# A nanobody against a helical face of an anti-sigma factor antagonist

The surface in question was a mostly helical face of an anti-sigma factor antagonist from Methylococcales. It combined leucine, isoleucine and methionine side chains with small residues, threonines, and several lysines and arginines.

Target sequence: MGNAYESKRKQKETKMKFDERQEQKTIVIRPLEKRLDSYVAEELKVHMKNIVRNGHLHIVLDLSDVEFVDSSGLGAIIATLTALRPQGRLMVCGVSDNVLALFRLTRMDRLIPVMGDTDEALRAMSSE

Starting nanobody: EVQLVESGGGLVQAGGSLRLSCVASGINIGDYLLAWYRQPPGNERDWVATIFLGFIDYADSVKGRFTVSRDNAKNTLYLQMNSLEPEDTATYYCWDYEHNIWGQGTLVTVSS

This is the structural model for those sequences.
């Protein structure tokens, strides 16, 4: 068992892992992180803005591995929204109960369609 | 009906300051995601800054020089622009994300 001092020695990871795939006009981005927090939020923001700069206008953010989002992680998602508008769209899917509660508390569910899974999100993208 | 009306643009010398206003009607400005965009002459609209609840973000080109704020009692969004440069010359728009509504714009001209 590590002591409490050892657990705080976890160093900031500056490199996130993503699973990404293109489905027609839509790119599906799945962060392979359990937490979207201050450790990763800036890297997430930069990554998503680069996707938009590369011409991807329809993005599905698959949060299936994500169990926790704080204000830094939420900020990265908001930055993606505004980078895409007026011409692009963002949807999220795979949102856990804890993260969905955060989205409702912050009214993010009013701004971003929340889908059950990637198939639902992809169908919604193609119908609109 | 949501409406956004920008004002406060004008001619200013490089290094100067201006404060732009965006008066909203039909929404409570504190409840919605709002943004400032600018359109330089002959160019596309570029994102400048976003505010939503306690979250504020800026384009790299304006960080440290521009500040977004709001006054809920006046239902007004502000953009304080300091240390202006000629490349800041543009028509500035406020934008309501949820309704996809733009104001008419206010022209800022920065002379050298």
């Amino acid at each position: 068992m590590g002591n409490a001092y050892e657990s705080k020695r976890k160093q900031k990871e500056t490199k996130m892992k993503f699973d990404e795939r293109q489905e027609q006009k839509t790119i599906v981005i799945r962060p392979l992180e359990k937490r979207l927090d201050s450790y990763v939020a800036e890297e997430l923001k930069v990554h998503m803005k680069n996707i938009v700069r590369n011409g991807h206008l329809h993005i599905v953010l698959d949060l299936s591995d994500v169990e926790f989002v704080d204000s830094s992680g939420l900020g990265a998602i908001i930055a993606t929204l505004t980078a895409l508008r007026p011409q692009g769209r963002l949807m999220v899917c795979g949102v856990s109960d804890n993260v969905l509660a955060l989205f409702r508390l912050t009214r993010m569910d009013r701004l971003i369609p929340v889908m059950g899974d990637t198939d639902e999100a992809l169908r919604a993208m193609s119908s609109e | 009906e949501v409406q956004l009306v920008e004002s406060g643009g004008g001619l200013v010398q490089a290094g100067g300051s201006l404060r732009l206003s965006c008066v909203a009607s039909g929404i409570n400005i504190g409840d919605y995601l709002l943004a400032w965009y600018r359109q330089p002459p002959g160019n596309e609209r570029d994102w400048v800054a976003t505010i939503f609840l306690g979250f504020i973000d800026y384009a790299d080109s304006v960080k440290g020089r521009f500040t977004v704020s709001r006054d809920n009692a006046k239902n007004t969004l502000y953009l304080q622009m300091n240390s202006l440069e000629p490349e800041d010359t543009a028509t500035y728009y406020c934008w309501d994300y949820e309704h996809n509504i733009w104001g008419q714009g206010t022209l800022v001209t920065v002379s050298s």

All structures and binding outcomes described here came from computational prediction, and none was measured. Residues are numbered sequentially along each chain, without an antibody numbering scheme. The starting nanobody, which served as the first lead, could not be placed reliably on the target.

## Trial 1

F55L and D57R, both in the binder's CDR2, scored below the starting design. They exchanged an aromatic ring for a branched side chain and reversed a charge. Neither design had a dependable pose, so contacts could not explain the drop.

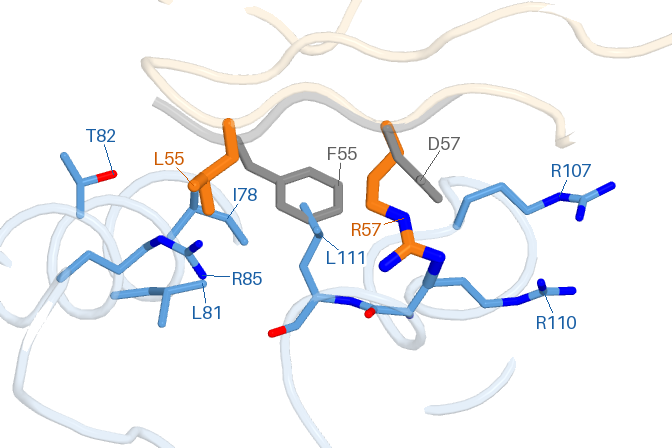
F55L and D57R, with the old binder laid onto the new pose, old side chains in gray, new ones in orange, and target residues including Ile78, Arg85 and Arg107 in blue. The close-ups each come from a single predicted structure, whose polar contacts are dashed; some don't hold up in repeat predictions, and the text doesn't count them.

## Trial 2

The CDR1 substitutions I29V and Y32H were predicted to be harmless but brought no gain, and the current lead stayed. Neither the shorter Val29 nor the more polar His32 kept a consistent contact with the target, which may explain the indifference.

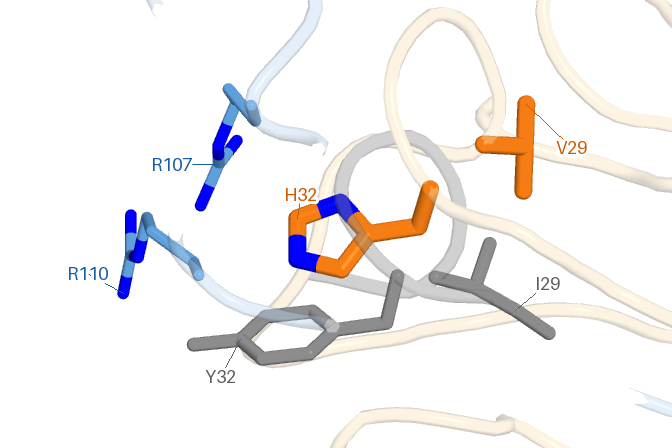
I29V and Y32H, with target Arg107 and Arg110.

## Trial 3

The calculation disfavored F55I in CDR2 combined with Y97E in CDR3. Two aromatic rings were removed and a negative charge added, but the binder's position remained too uncertain to suggest which mattered.

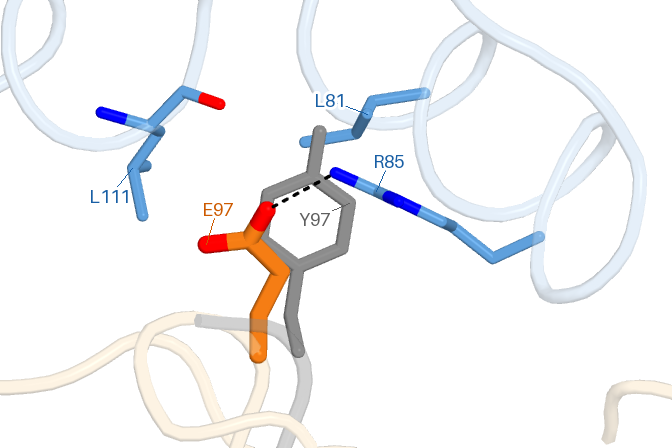
Y97E, shown with target Leu81, Arg85 and Leu111.

## Trial 4

Pairing D31Q in CDR1 with F55L was expected to hurt. Glutamine removed a charge, while leucine kept position 55 hydrophobic but smaller. No trustworthy interface emerged to account for the loss.

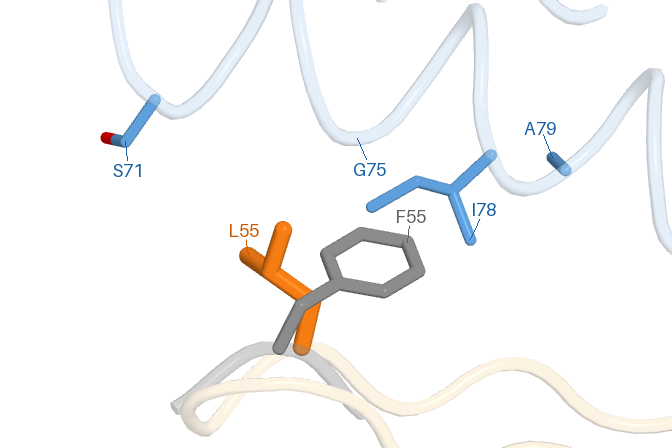
F55L, with Ser71, Gly75, Ile78 and Ala79 of the target.

## Trial 5

F55M with Y97E scored below the current lead. Flexible methionine replaced the ring at 55, and the binder again found no settled orientation. Glutamate at 97 had now appeared in two losing pairs, though never alone.

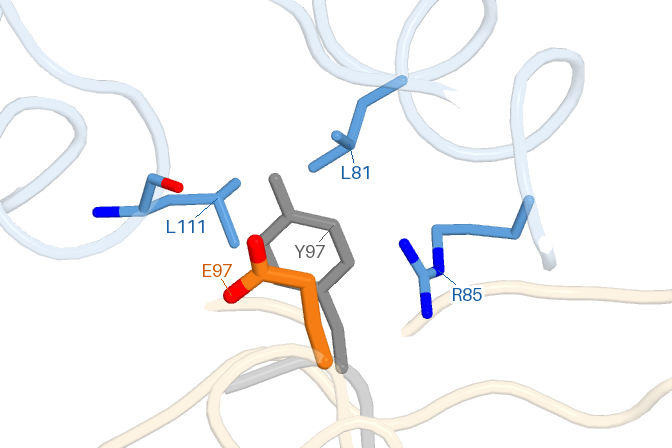
Y97E and target residues Leu81, Arg85 and Leu111.

## Trial 6

F52L in CDR2 and Y97K in CDR3 were predicted to be harmful. Lysine might be unwelcome on an arginine-bearing surface, but without a credible pose that remained conjecture, and the smaller side chain at 52 could equally have been responsible.

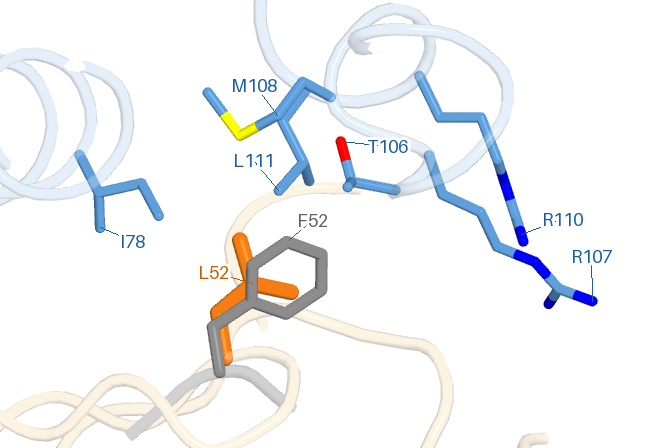
F52L, with target residues including Ile78, Thr106, Met108 and Leu111.

## Trial 7

Together, Y32N and D57I were expected to reduce affinity. CDR1 traded a ring for a small amide, and CDR2 traded an acid for a hydrocarbon. There were no reliable contacts to interpret.

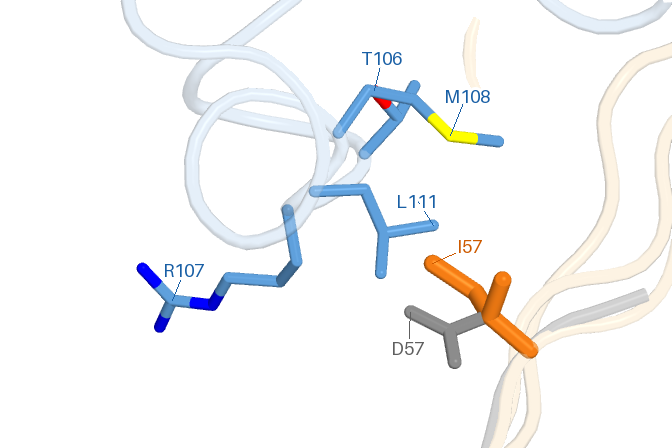
D57I, with the old binder laid onto the new pose and target Thr106, Arg107, Met108 and Leu111 drawn.

## Trial 8

L33I in CDR1 plus L53F in CDR2 was disfavored by the calculation. Both substitutions preserved hydrophobic character while changing shape, and the uncertain placement left their cost unexplained.

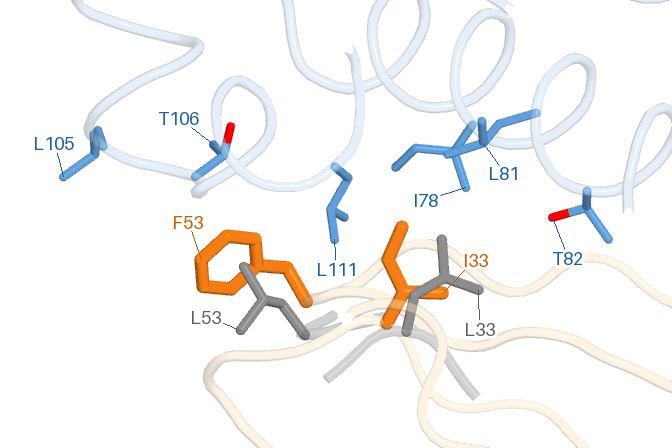
L33I and L53F, with target residues including Ile78, Thr82, Leu105 and Thr106.

## Trial 9

The variant carrying L53T and Y97F scored below the current lead. CDR2 gained a hydroxyl and CDR3 lost one, but the complex was too poorly defined to show what either did.

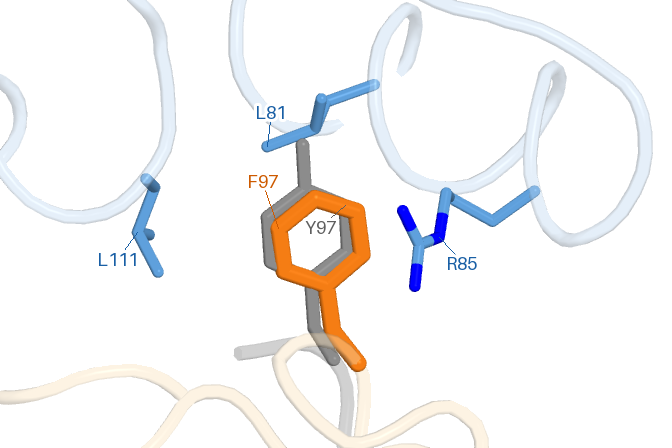
Y97F, drawn with target Leu81, Arg85 and Leu111.

## Trial 10

Combining L33I with Y97F was expected to hurt. Both substitutions were conservative, a shifted branch point and a missing hydroxyl, and no firm pose offered a reason. The starting design remained the current lead.

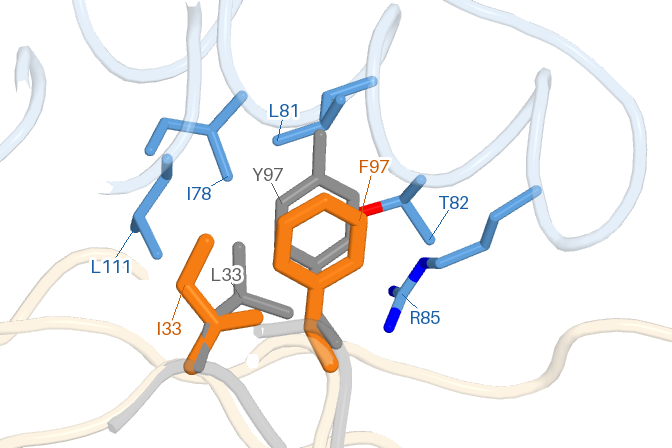
L33I and Y97F, with target Ile78, Leu81, Thr82, Arg85 and Leu111.

## Trial 11

F52W in CDR2 and W95D in CDR3 were expected to enhance affinity, and this variant became the current lead. The binder now took a defined position. Its Trp52 lay against target Leu74, Ile78, Thr106, Met108 and Leu111, a largely nonpolar patch suited to a broad indole ring. Its Asp95 rested against target Arg85 and formed a salt bridge with it. Either interaction could have driven the gain, since they arrived together.

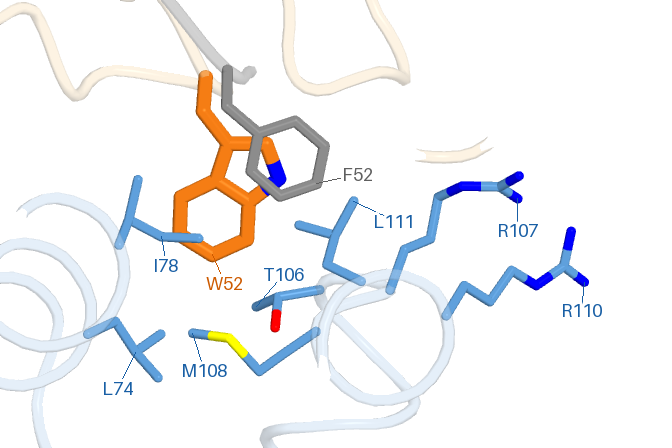
F52W, with target residues including Leu74, Ile78, Thr106, Met108 and Leu111.

## Trial 12

D31T and Y97F scored about level with the current lead and were not kept. Binder residue 31 only grazed target Arg107, before and after. Binder Tyr97 had touched target Leu81, Arg85 and Leu111; phenylalanine kept the first two and exchanged Leu111 for Thr82, while binder Trp102 lost contact with Arg85. The ring apparently served about as well without its hydroxyl in this background.

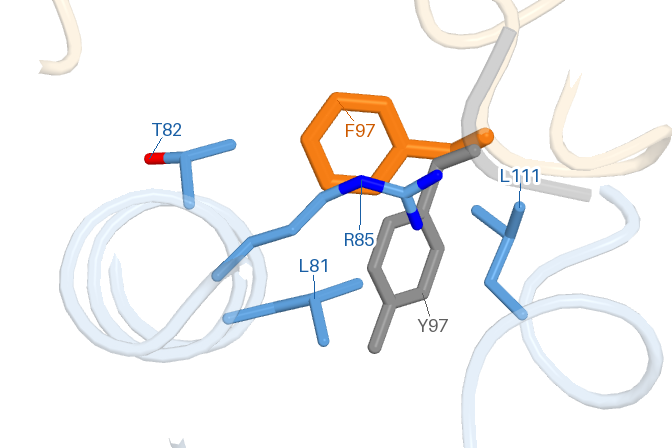
Y97F, alongside target Leu81, Thr82, Arg85 and Leu111.

## Trial 13

L33G in CDR1 with T50K in CDR2 was predicted to be severely harmful. In the current lead, Leu33 packed against target Ile78, Thr82 and Leu111, and binder Thr50 also met Thr82. The variant could no longer be placed with confidence. Glycine removed a hydrophobic side chain, and lysine may have forced a long, charged one into limited space; either could have undone the fit.

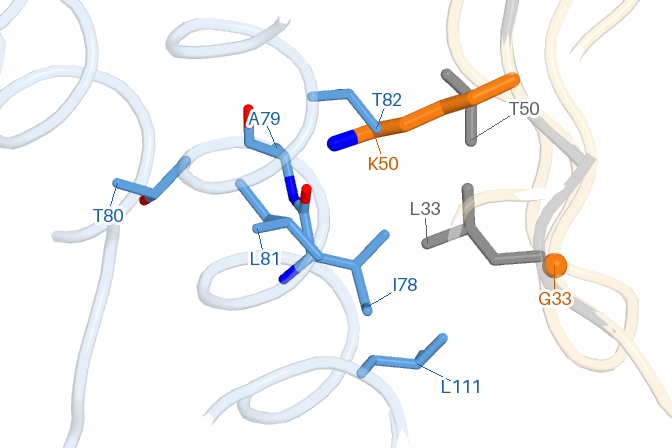
L33G and T50K, with the variant laid onto the earlier design's pose and target residues including Ile78, Thr82 and Leu111.

## Trial 14

The CDR2 pair W52M and F55S was disfavored by the calculation and left behind. Met52 retained target Ile78, Thr106 and Met108 but lost the tryptophan's reach to Leu74 and Leu111. Ser55 made no persistent contact where phenylalanine had covered target Gly75 and Ile78.

Elsewhere, binder Leu33 and Thr50 came away from target Thr82, and binder Asp57 lost its salt bridge to target Lys49. Binder Tyr97 gained packing and a hydrogen bond with Thr82, seemingly too little to compensate.

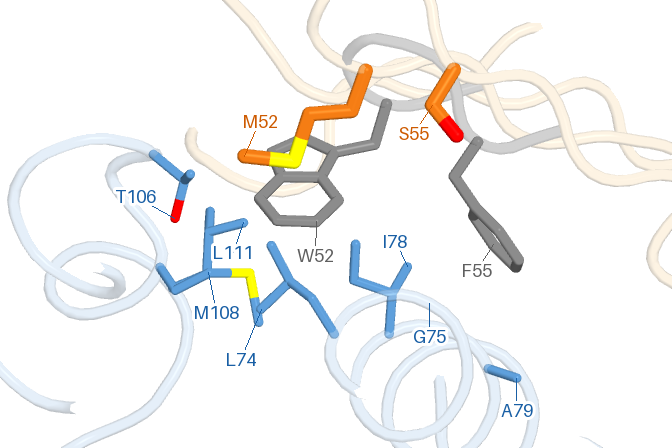
W52M and F55S, with target residues including Leu74, Gly75, Ile78 and Met108.

## Trial 15

I29V with F55I scored above the current lead, and both were carried forward. Binder residue 29 had no stable target contact in either form. At 55, phenylalanine had lain on target Gly75 and Ile78, whereas isoleucine sat on Ser71 and Gly75, small residues that allow a close approach to the helix.

The gain came despite losing a hydrogen bond from binder Tyr37 to the backbone of target Thr82 and a salt bridge from binder Glu98 to target Arg107, so the contacts did not fully explain it. F55I had been in a losing pair in trial 3, with a different partner and background.

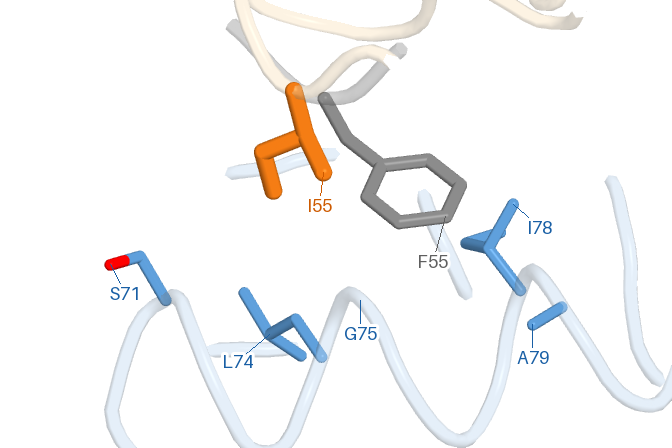
F55I, with target Ser71, Leu74, Gly75, Ile78 and Ala79.

## Trial 16

T50N and D95Y were predicted to be helpful, and both entered the current lead. Binder residue 50 only brushed target Ile78 and Thr82, as threonine or as asparagine. At 95, the salt bridge to target Arg85 gave way to a hydrogen bond from tyrosine, suggesting that a charge was not essential there.

Binder Tyr32 gained packing against target Arg107, binder Glu98 recovered its salt bridge to that arginine, and binder Tyr97 exchanged target Leu81 for Thr82. The benefit may have come from this wider adjustment, and neither substitution could be credited alone.

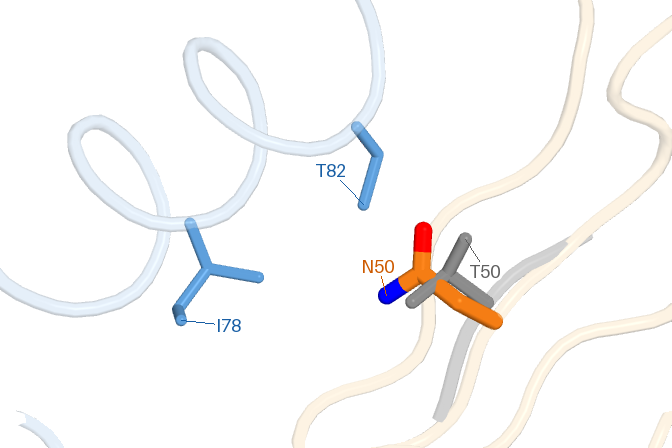
T50N, with target Ile78 and Thr82.

## The resulting design

The best design came from trial 16 and differed from the start by I29V, T50N, F52W, F55I and W95Y. It scored far above the starting nanobody, although its interface was predicted with only moderate confidence.

Final sequence: EVQLVESGGGLVQAGGSLRLSCVASGINVGDYLLAWYRQPPGNERDWVANIWLGIIDYADSVKGRFTVSRDNAKNTLYLQMNSLEPEDTATYYCYDYEHNIWGQGTLVTVSS

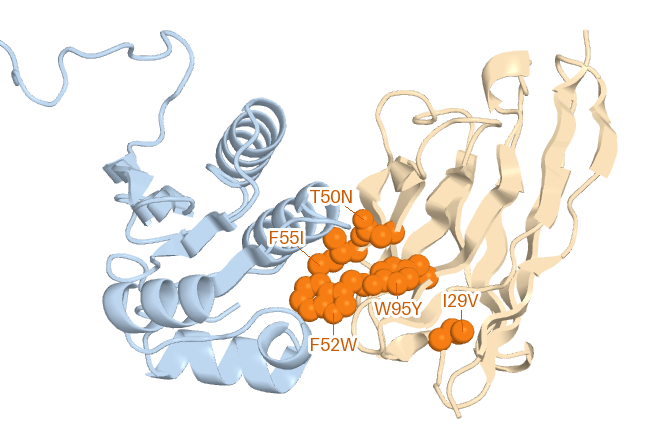
The whole final complex, with the target in pale blue, the binder in pale orange, and side chains that differ from the start as orange spheres.

## What this target wants from a binder

The predictions favored broad hydrophobic coverage of target Leu74, Ile78, Thr106, Met108 and Leu111, supplied by binder Trp52 with support from Leu33 and Leu53. Beside that patch, a branched hydrophobic residue, binder Ile55, covered target Ser71 and Gly75. The binder's aromatic Tyr97 and framework Trp47 rested on target Thr82, with Tyr97 also meeting target Arg85.

The favored design gave the target's basic residues acidic or hydrogen-bonding partners: binder Asp57 for Lys45 and Lys49, binder Glu98 for Arg107 and Arg110, and binder Tyr95 for Arg85. Binder Tyr32 added a ring against Arg107.

The predictions disfavored variants with leucine or methionine at 52, serine at 55, no acid at 57 or a charge at 97, and most strongly glycine at 33 combined with lysine at 50. Because every trial changed two residues, each single-position preference remains an inference.